# Fitting an antibody to a GIY-YIG domain

Our target is a GIY-YIG domain-containing protein from Pseudomonadota: MWHLYLLECKGGAYYAGITNNLDARFKAHLDGKGAKFTRANPPLKVLVSKQYANRSEASIAEAQLKRLPRSEKLAFFER

Our starting binder is an antibody Fv: VH: EVTLKESGPALVKPTQTLTLTCTFSGFSLSPSTIAGGWIRQPPGKALEWLANINLVGKKEYNPSLKNRLTISKDTSKNQVVLTMTNMDPVDTATYYCARVFAGALSVWGQGTMVTVSS VL: DIQMTQSPSSLSASVGDRVTITCLASEDINDKLAWYQQKPGKAPKLLIYAASILKSGVPSRFSGSGSGTDYTLTISSLQPEDFATYYCQQYRGIPYTFGGGTKVEIK

Co-folded model of the target and the binder:
């Protein structure tokens, strides 16, 4: 199972990513080992996540999410 | 559709510990997919938030009650569990569990009435 | 603690009326606000989260607005099934406090 997830970061920024292990990936972000963006904008919490059958489907959803304006990102996870 | 149901005793004596269990159903779960919270409502009164546990297991407690509350989750059983120690008649209320989504309480259980009396 | 002052405490309105309920937070809550509907003997139901996002399946006559400390729930055309008590809740900071509620009665 693959997850699309959204982090709330310091300063209110959102970070989107995909993973097959949400807990480990979030710990990596907290430890500064996740991404350049989350080193500069430390993560506060995982806001939402959604499951996908494989990495390909999660990647497509990630691309769709990243094209959305901030105001629509949370509602995407209801779909 | 996810649904939630509370279970636990309807009657508790003063000083006893209350254990309430919230069971999630209607979706496939992994250890990192359950986020839940507990809220209570005394008869005829407003809602009071008690505790949350998030997607990665971080726990948050109402500071006025934090010495009395413990929240945990058991992802193998799709459950979130609350314990509340040293119960008192003023703790008489309907207790709700809820799914946490984006910080809000998106789906609520039906509630369970807990009466604390001798 | 962040205080949530909800007004009015009750109101009566006719079917079709526009109804406005307000919540004032004692400090900036950065749109971390939810609105719930609770009918007698039932659990609350989420209507709006993040101040203005309508939860999926909630009728479009419900809307949320505001920012900072001042937030509003609007029902654009009141229906008989909207008889309920409405609560706001902030989730910016622990404890995640609720307003005192607004009871809406249909004339």
């Amino acid at each position: 199972m693959w997850h699309l997830y959204l982090l709330e970061c310091k300063g209110g920024a959102y970070y989107a990513g995909i993973t097959n292990n949400l807990d480990a990936r979030f710990k990596a972000h907290l430890d500064g080992k996740g991404a350049k963006f989350t080193r500069a904008n430390p993560p506060l919490k995982v806001l939402v996540s959604k499951q996908y059958a494989n990495r390909s489907e999660a990647s497509i959803a990630e691309a769709q999410l990243k094209r959305l304006p901030r105001s629509e990102k949370l509602a995407f996870f209801e779909r | 559709e996810v649904t939630l149901k509370e279970s636990g005793p309807a009657l508790v004596k003063p000083t006893q510990t209350l254990t309430l269990t919230c069971t999630f159903s209607g979706f496939s779960l992994s250890p990192s997919t359950i986020a839940g919270g507990w809220i209570r409502q005394p008869p005829g009164k407003a809602l009071e938030w008690l505790a949350n546990i998030n997607l990665v297991g971080k726990k948050e407690y109402n500071p006025s009650l934090k010495n009395r509350l413990t929240i945990s989750k058991d992802t193998s059983k799709n459950q979130v569990v609350l314990t509340m120690t040293n119960m008192d008649p003023v703790d008489t209320a309907t207790y709700y569990c809820a799914r946490v989504f984006a910080g809000a309480l998106s789906v609520w259980g039906q509630g369970t009435m807990v009466t604390v009396s001798s | 603690d962040i205080q949530m002052t909800q007004s009015p405490s009750s109101l009566s309105a006719s079917v079709g009326d526009r109804v406005t309920i307000t919540c004032l937070a004692s400090e900036d809550i950065n749109d971390k606000l939810a609105w719930y509907q609770q009918k007698p003997g039932k659990a609350p139901k989420l209507l709006i989260y993040a101040a203005s996002i309508l939860k999926s399946g909630v009728p479009s006559r419900f809307s949320g607005s505001g920012s900072g400390t001042d937030y509003t729930l609007t029902i654009s055309s009141l229906q008989p099934e909207d008889f309920a008590t409405y609560y706001c809740q902030q989730y910016r900071g622990i404890p995640y406090t609720f307003g005192g509620g607004t009871k809406v009665e249909i004339k």

Let's look at the site, numbering sequentially along each chain. VH L55, F101 and A102 sit along the target strand L47–S49, while VH V56 meets a helix at target D23 and F26. VL Y49 and S56 reach another helix at target E78, and VL K32 pairs with target E8.

Every structure and outcome here is computed, not measured, and real binding may differ. Each round mutates the best design so far, which we'll call the template.

## Round 1

We begin with VH L55→S and A102→Y: predicted to bind more loosely than the template. Leucine lay against target V48 and S49, and alanine shared a backbone hydrogen bond with target L47. Now the pose changes: serine bonds to the backbone of target Q51, and tyrosine covers L47–S49, apparently a poor trade.

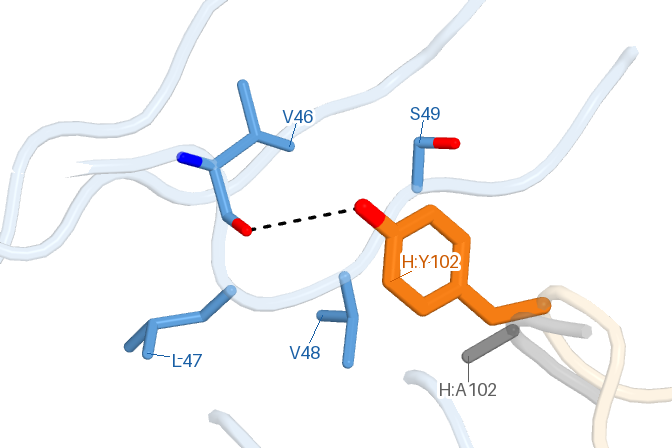
VH A102→Y near target V46–S49, with the old binder overlaid on the new pose, the old side chain gray, the new orange and the target blue. Throughout, dashed lines are the polar contacts of just the one model drawn; the text follows the consensus of the predictions, so the two can differ.

## Round 2

Carrying VH S28→N with VL Y49→K and K55→R, the binder is expected to be far weaker. No reliable pose emerges. VH S28 made no steady contact and VL K55 only grazed target E78, so suspicion falls on losing the framework tyrosine, which rested on target L74 and hydrogen-bonded to E78.

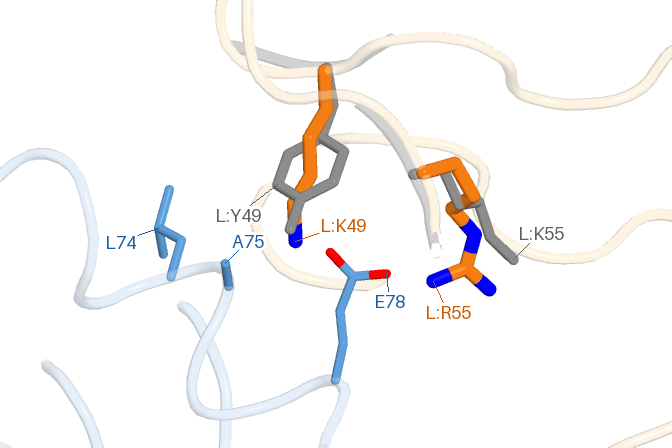
VL Y49→K and K55→R, overlaid on the template's pose near target L74, A75 and E78.

## Round 3

Next come VH S28→Y and VL K55→F. The predicted verdict: much worse. These CDR-H1 and CDR-L2 positions had little or no contact, yet the pose becomes uncertain. The contacts don't explain this one.

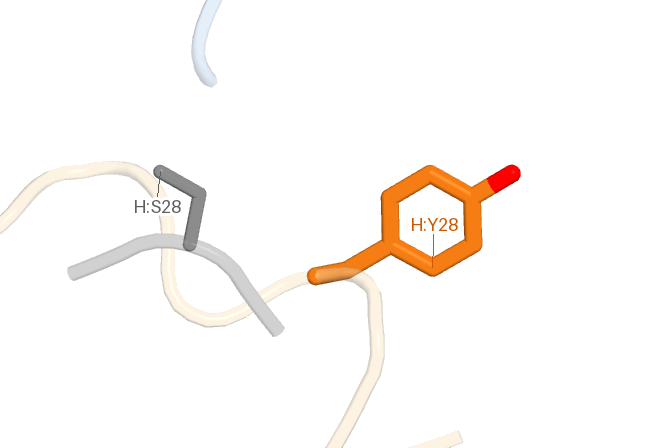
VH S28→Y on the template's pose, with no target residue close enough to draw.

## Round 4

Take VL K32→I and Y49→W: modelled as far looser, with no dependable pose. Isoleucine cannot keep lysine's salt bridge to target E8, and tryptophan may fit poorly against target L74 and E78. Either could be responsible.

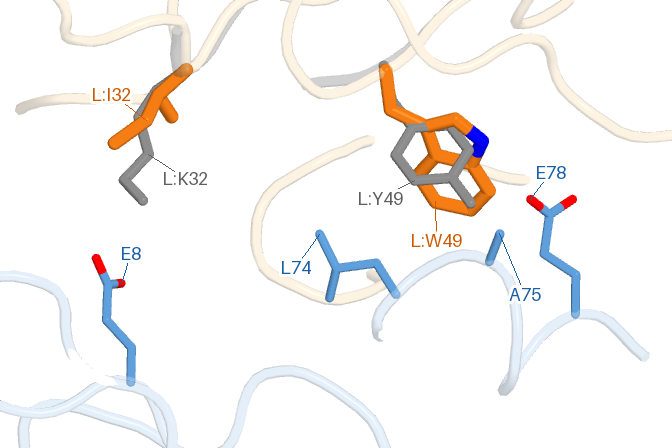
VL Y49→W and K32→I, overlaid near target E8, L74 and E78.

## Round 5

With VH L55→Y and A102→V, predicted binding falls sharply, and placement is uncertain. Both residues bordered the target strand, and both replacements are larger. Like tyrosine earlier, valine at VH 102 may disturb the backbone pairing with target L47.

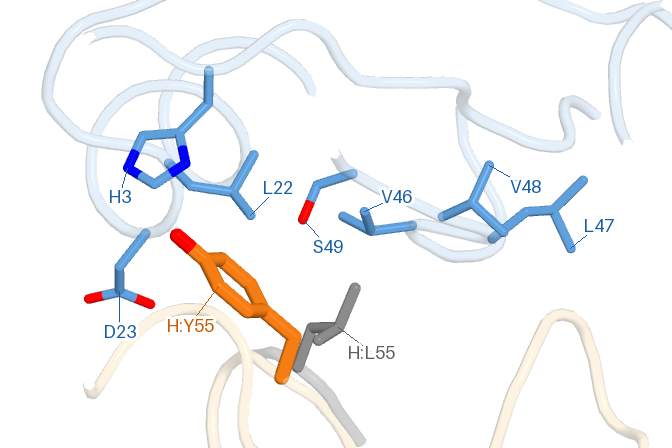
VH L55→Y, overlaid near target H3, L22, D23 and V46–S49.

## Round 6

For VH F101→S with VL Y49→W, the computed verdict is a much poorer binder, without a credible pose. The CDR-H3 phenylalanine spanned strand and helix, touching target V48, F77 and E78. Small, polar serine probably cannot fill that space, though tryptophan may share the blame.

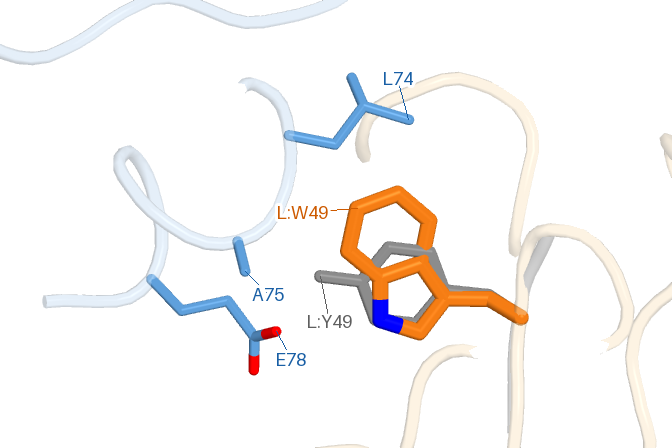
VL Y49→W, overlaid near target L74, A75 and E78.

## Round 7

Now VH T33→E, K58→I and E60→L: expected to be far looser. Threonine only brushed target H3 and Q51, and the two CDR-H2 residues had no steady partner. Making that loop greasier may be costly, but with the pose unsettled, contacts cannot tell us.

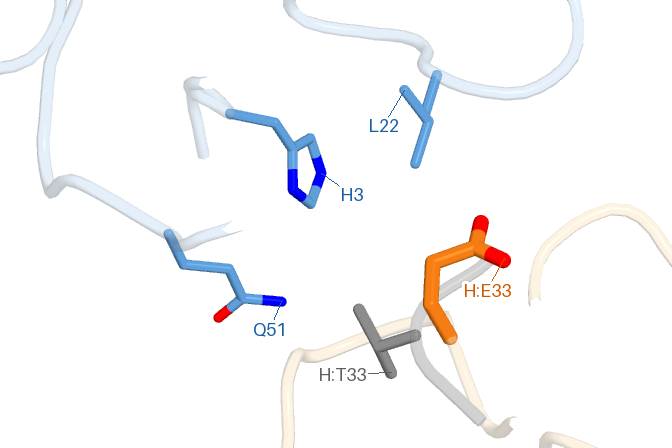
VH T33→E, overlaid near target H3, L22 and Q51.

## Round 8

Carrying VH A102→L and VL I53→T, the binder is predicted to be badly impaired and cannot be placed reliably. Isoleucine merely skimmed target S71 and L74, whereas alanine nestled against L74 while bonding to L47. Again, VH 102 may have little room to grow.

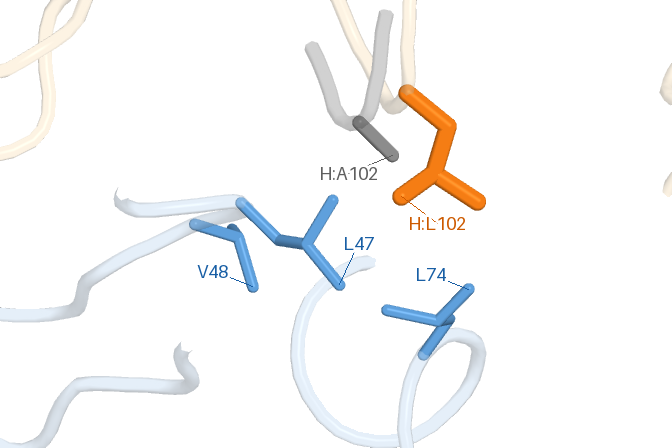
VH A102→L beside target L47, V48 and L74.

## Round 9

Our next pair is VH T33→F and VL S56→E. The prediction: much weaker, with no trustworthy pose. Serine made a backbone hydrogen bond to target E78, so glutamate could bring like charges together. Phenylalanine might also crowd target H3 and Q51.

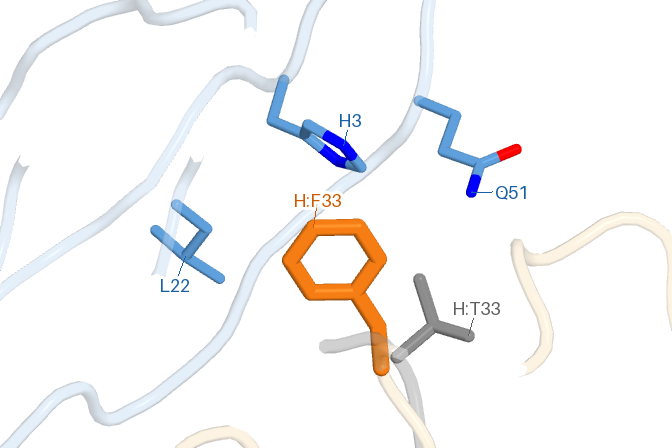
VH T33→F, overlaid near target H3, L22 and Q51.

## Round 10

Consider VH V56→A and VL L54→P: computed to be far looser, their pose in doubt. Alanine offers less surface where valine met target D23 and F26. Leucine hardly reached target E78, but proline could distort CDR-L2.

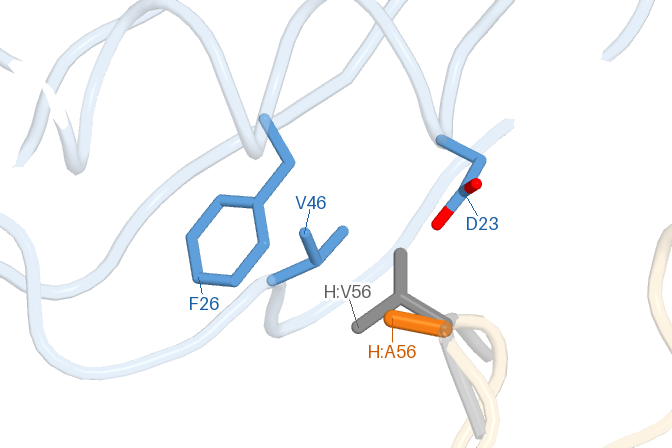
VH V56→A, overlaid near target D23, F26 and V46.

## Round 11

With VH S30→N, VH L55→P and VL L33→V, expected binding drops steeply, and no convincing pose remains. Only VH L55 had substantial contacts, with target V48 and S49. Proline there plausibly sacrifices that packing and constrains the loop.

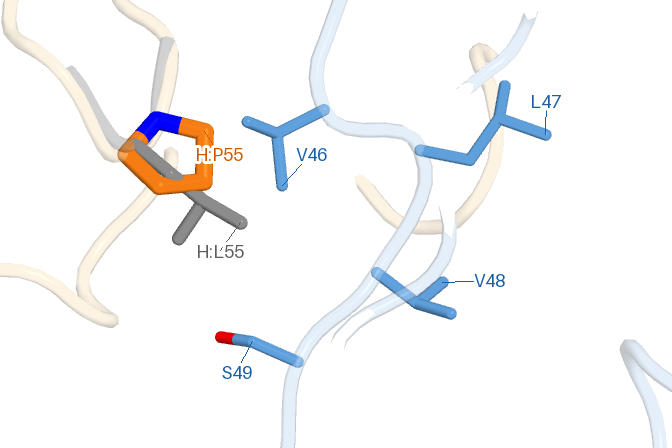
VH L55→P beside target V46–S49.

## Round 12

For VH F101→V and VL K32→R, the modelled verdict is weaker binding. The antibody relocates: valine meets target Y52, E57 and I60, and arginine hydrogen-bonds to target Q64, replacing lysine's bridge to E8. Preserving hydrophobicity and charge seems insufficient to hold the original site.

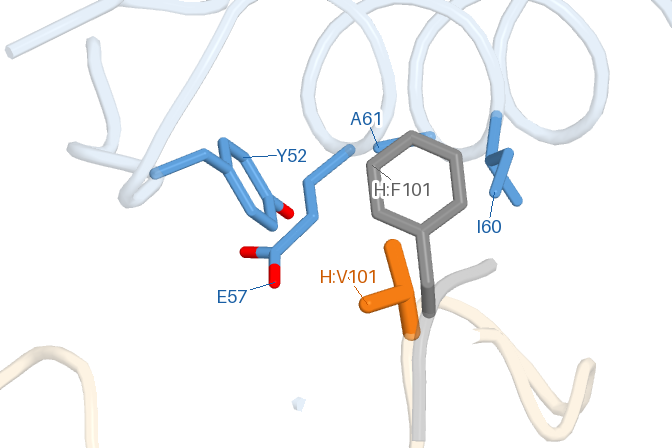
VH F101→V near target Y52, E57, I60 and A61, with the old binder overlaid on the new pose.

## Round 13

Now VH T33→E and K58→Q: predicted to be tighter than the template. Glutamate hydrogen-bonds to the backbone of target Q51, which threonine only brushed. Glutamine settles against target F26, and VH V56 gains contact with target V46.

The same glutamate appeared in round 7, so that loss probably came from its companions. We carry both mutations forward.

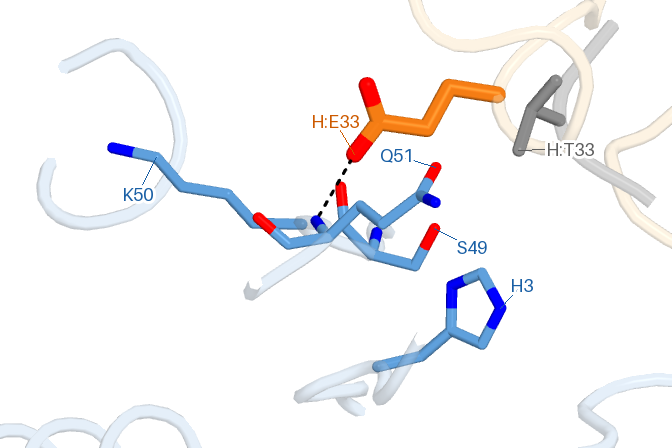
VH T33→E beside target H3 and S49–Q51.

## Round 14

Carrying VH S30→T, VH F101→M and VL Y49→Q, the binder is expected to be far weaker than the new template, and its pose is unresolved. Serine had gained a hydrogen bond to target Q51, which threonine might upset. We also replace both rings around target E78 with flexible chains that probably pack less well.

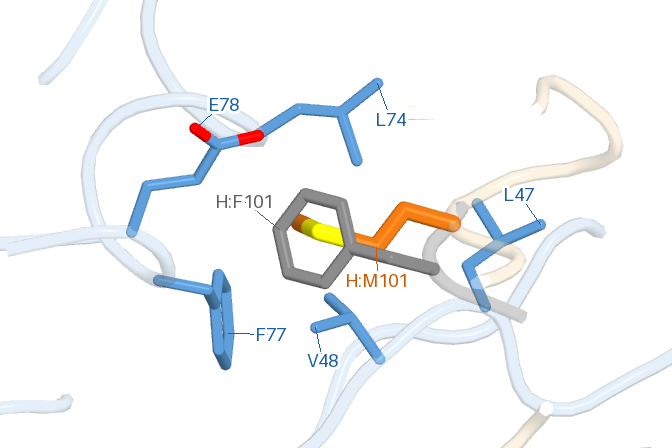
VH F101→M among target L47, V48, L74, F77 and E78.

## Round 15

Next, VH G103→D and VL N30→S. The computed verdict: an improved binder. Where glycine had no steady contact, aspartate lies against target K45 and forms a salt bridge. That apparently outweighs approaching the negative target E8 and losing a hydrogen bond between VH S32 and target H3.

VL 30 has no steady contact before or after, making aspartate the likelier contributor. Both join the template.

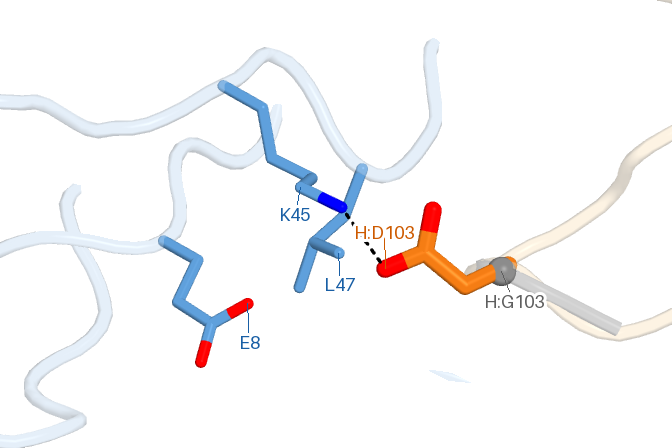
VH G103→D beside target E8, K45 and L47.

## Round 16

Take VH S32→N, VH N54→D and VL Y96→R: modelled as tighter. The new CDR-H1 asparagine rests on target H3, giving that position a partner again. VH 54 still only grazes target K45, as the CDR-L3 tyrosine did, while arginine brings a positive charge near that lysine.

Nearby binder acids might offset the repulsion, but we cannot assign individual credit. We keep all three.

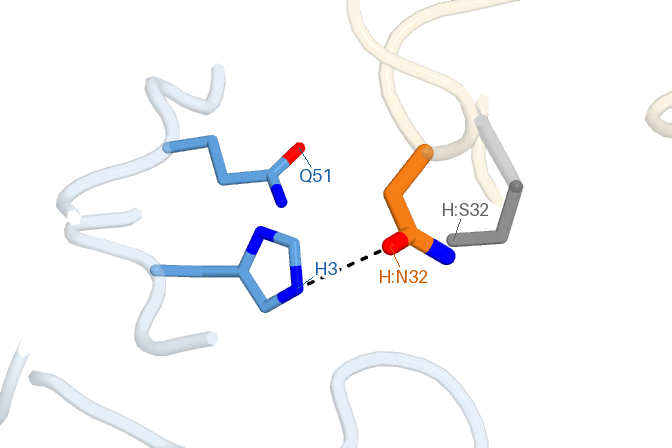
VH S32→N beside target H3 and Q51.

## Round 17

With VH Q58→Y and VL K32→L, predicted binding is greatly impaired. Neither newcomer holds a steady contact. We lose glutamine's packing on target F26, lysine's salt bridge to target E8, and the contact of VH V56 with target V46. Both mutations plausibly contribute, and the template stands.

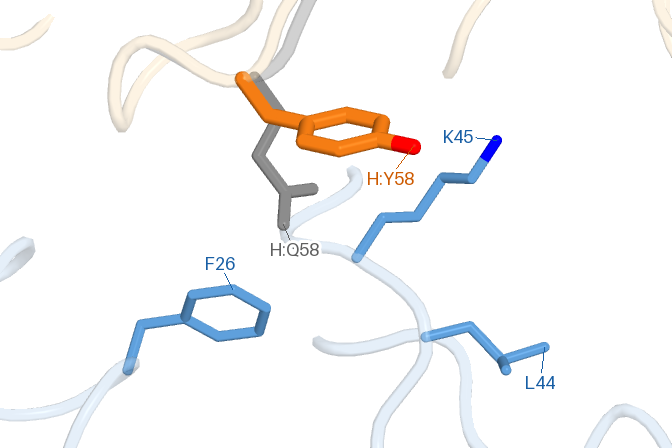
VH Q58→Y near target F26, L44 and K45.

## What this target wants

The best design comes from round 16 and is predicted to bind far better than the start, in a confidently modelled pose. It carries VH S32→N, T33→E, N54→D, K58→Q and G103→D, with VL N30→S and Y96→R.

Here is its sequence: VH: EVTLKESGPALVKPTQTLTLTCTFSGFSLSPNEIAGGWIRQPPGKALEWLANIDLVGQKEYNPSLKNRLTISKDTSKNQVVLTMTNMDPVDTATYYCARVFADALSVWGQGTMVTVSS VL: DIQMTQSPSSLSASVGDRVTITCLASEDISDKLAWYQQKPGKAPKLLIYAASILKSGVPSRFSGSGSGTDYTLTISSLQPEDFATYYCQQYRGIPRTFGGGTKVEIK

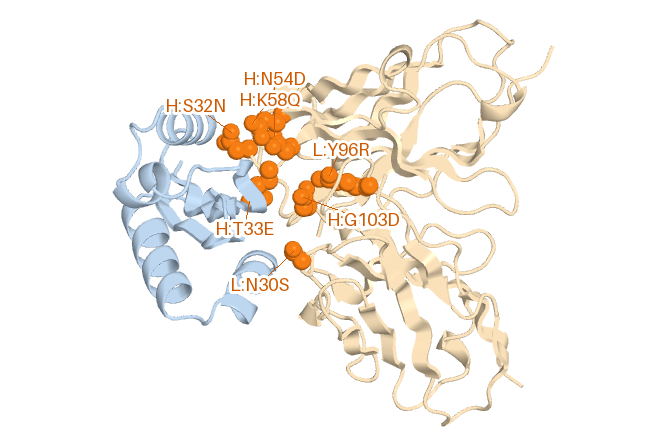
The final complex, with the target pale blue, the binder pale orange and side chains changed from the start as orange spheres.

The predictions favor a closely fitted hydrophobic centre: phenylalanine at VH 101 against target V48 and F77, a small alanine at VH 102 pairing with the target L47 backbone, and tyrosine at VL 49 against target L74 and E78. Alongside, aliphatic VH L55 covers target V48, and VH V56 covers target L22, F26 and V46.

Around that centre, they favor polar partners. VL K32 bridges to target E8, and acidic VH E60 and D103 to target K45. VH S30 and E33 hydrogen-bond to target Q51, and VL S56 to target E78. The amide side chains of VH N32 and Q58 rest on target H3 and F26, respectively.

They disfavor enlarging VH 102, replacing either central aromatic or VL K32, putting hydrophobic residues at VH 58, and introducing proline at VH 55 or VL 54. Because mutations always came in groups, each of those preferences remains an inference.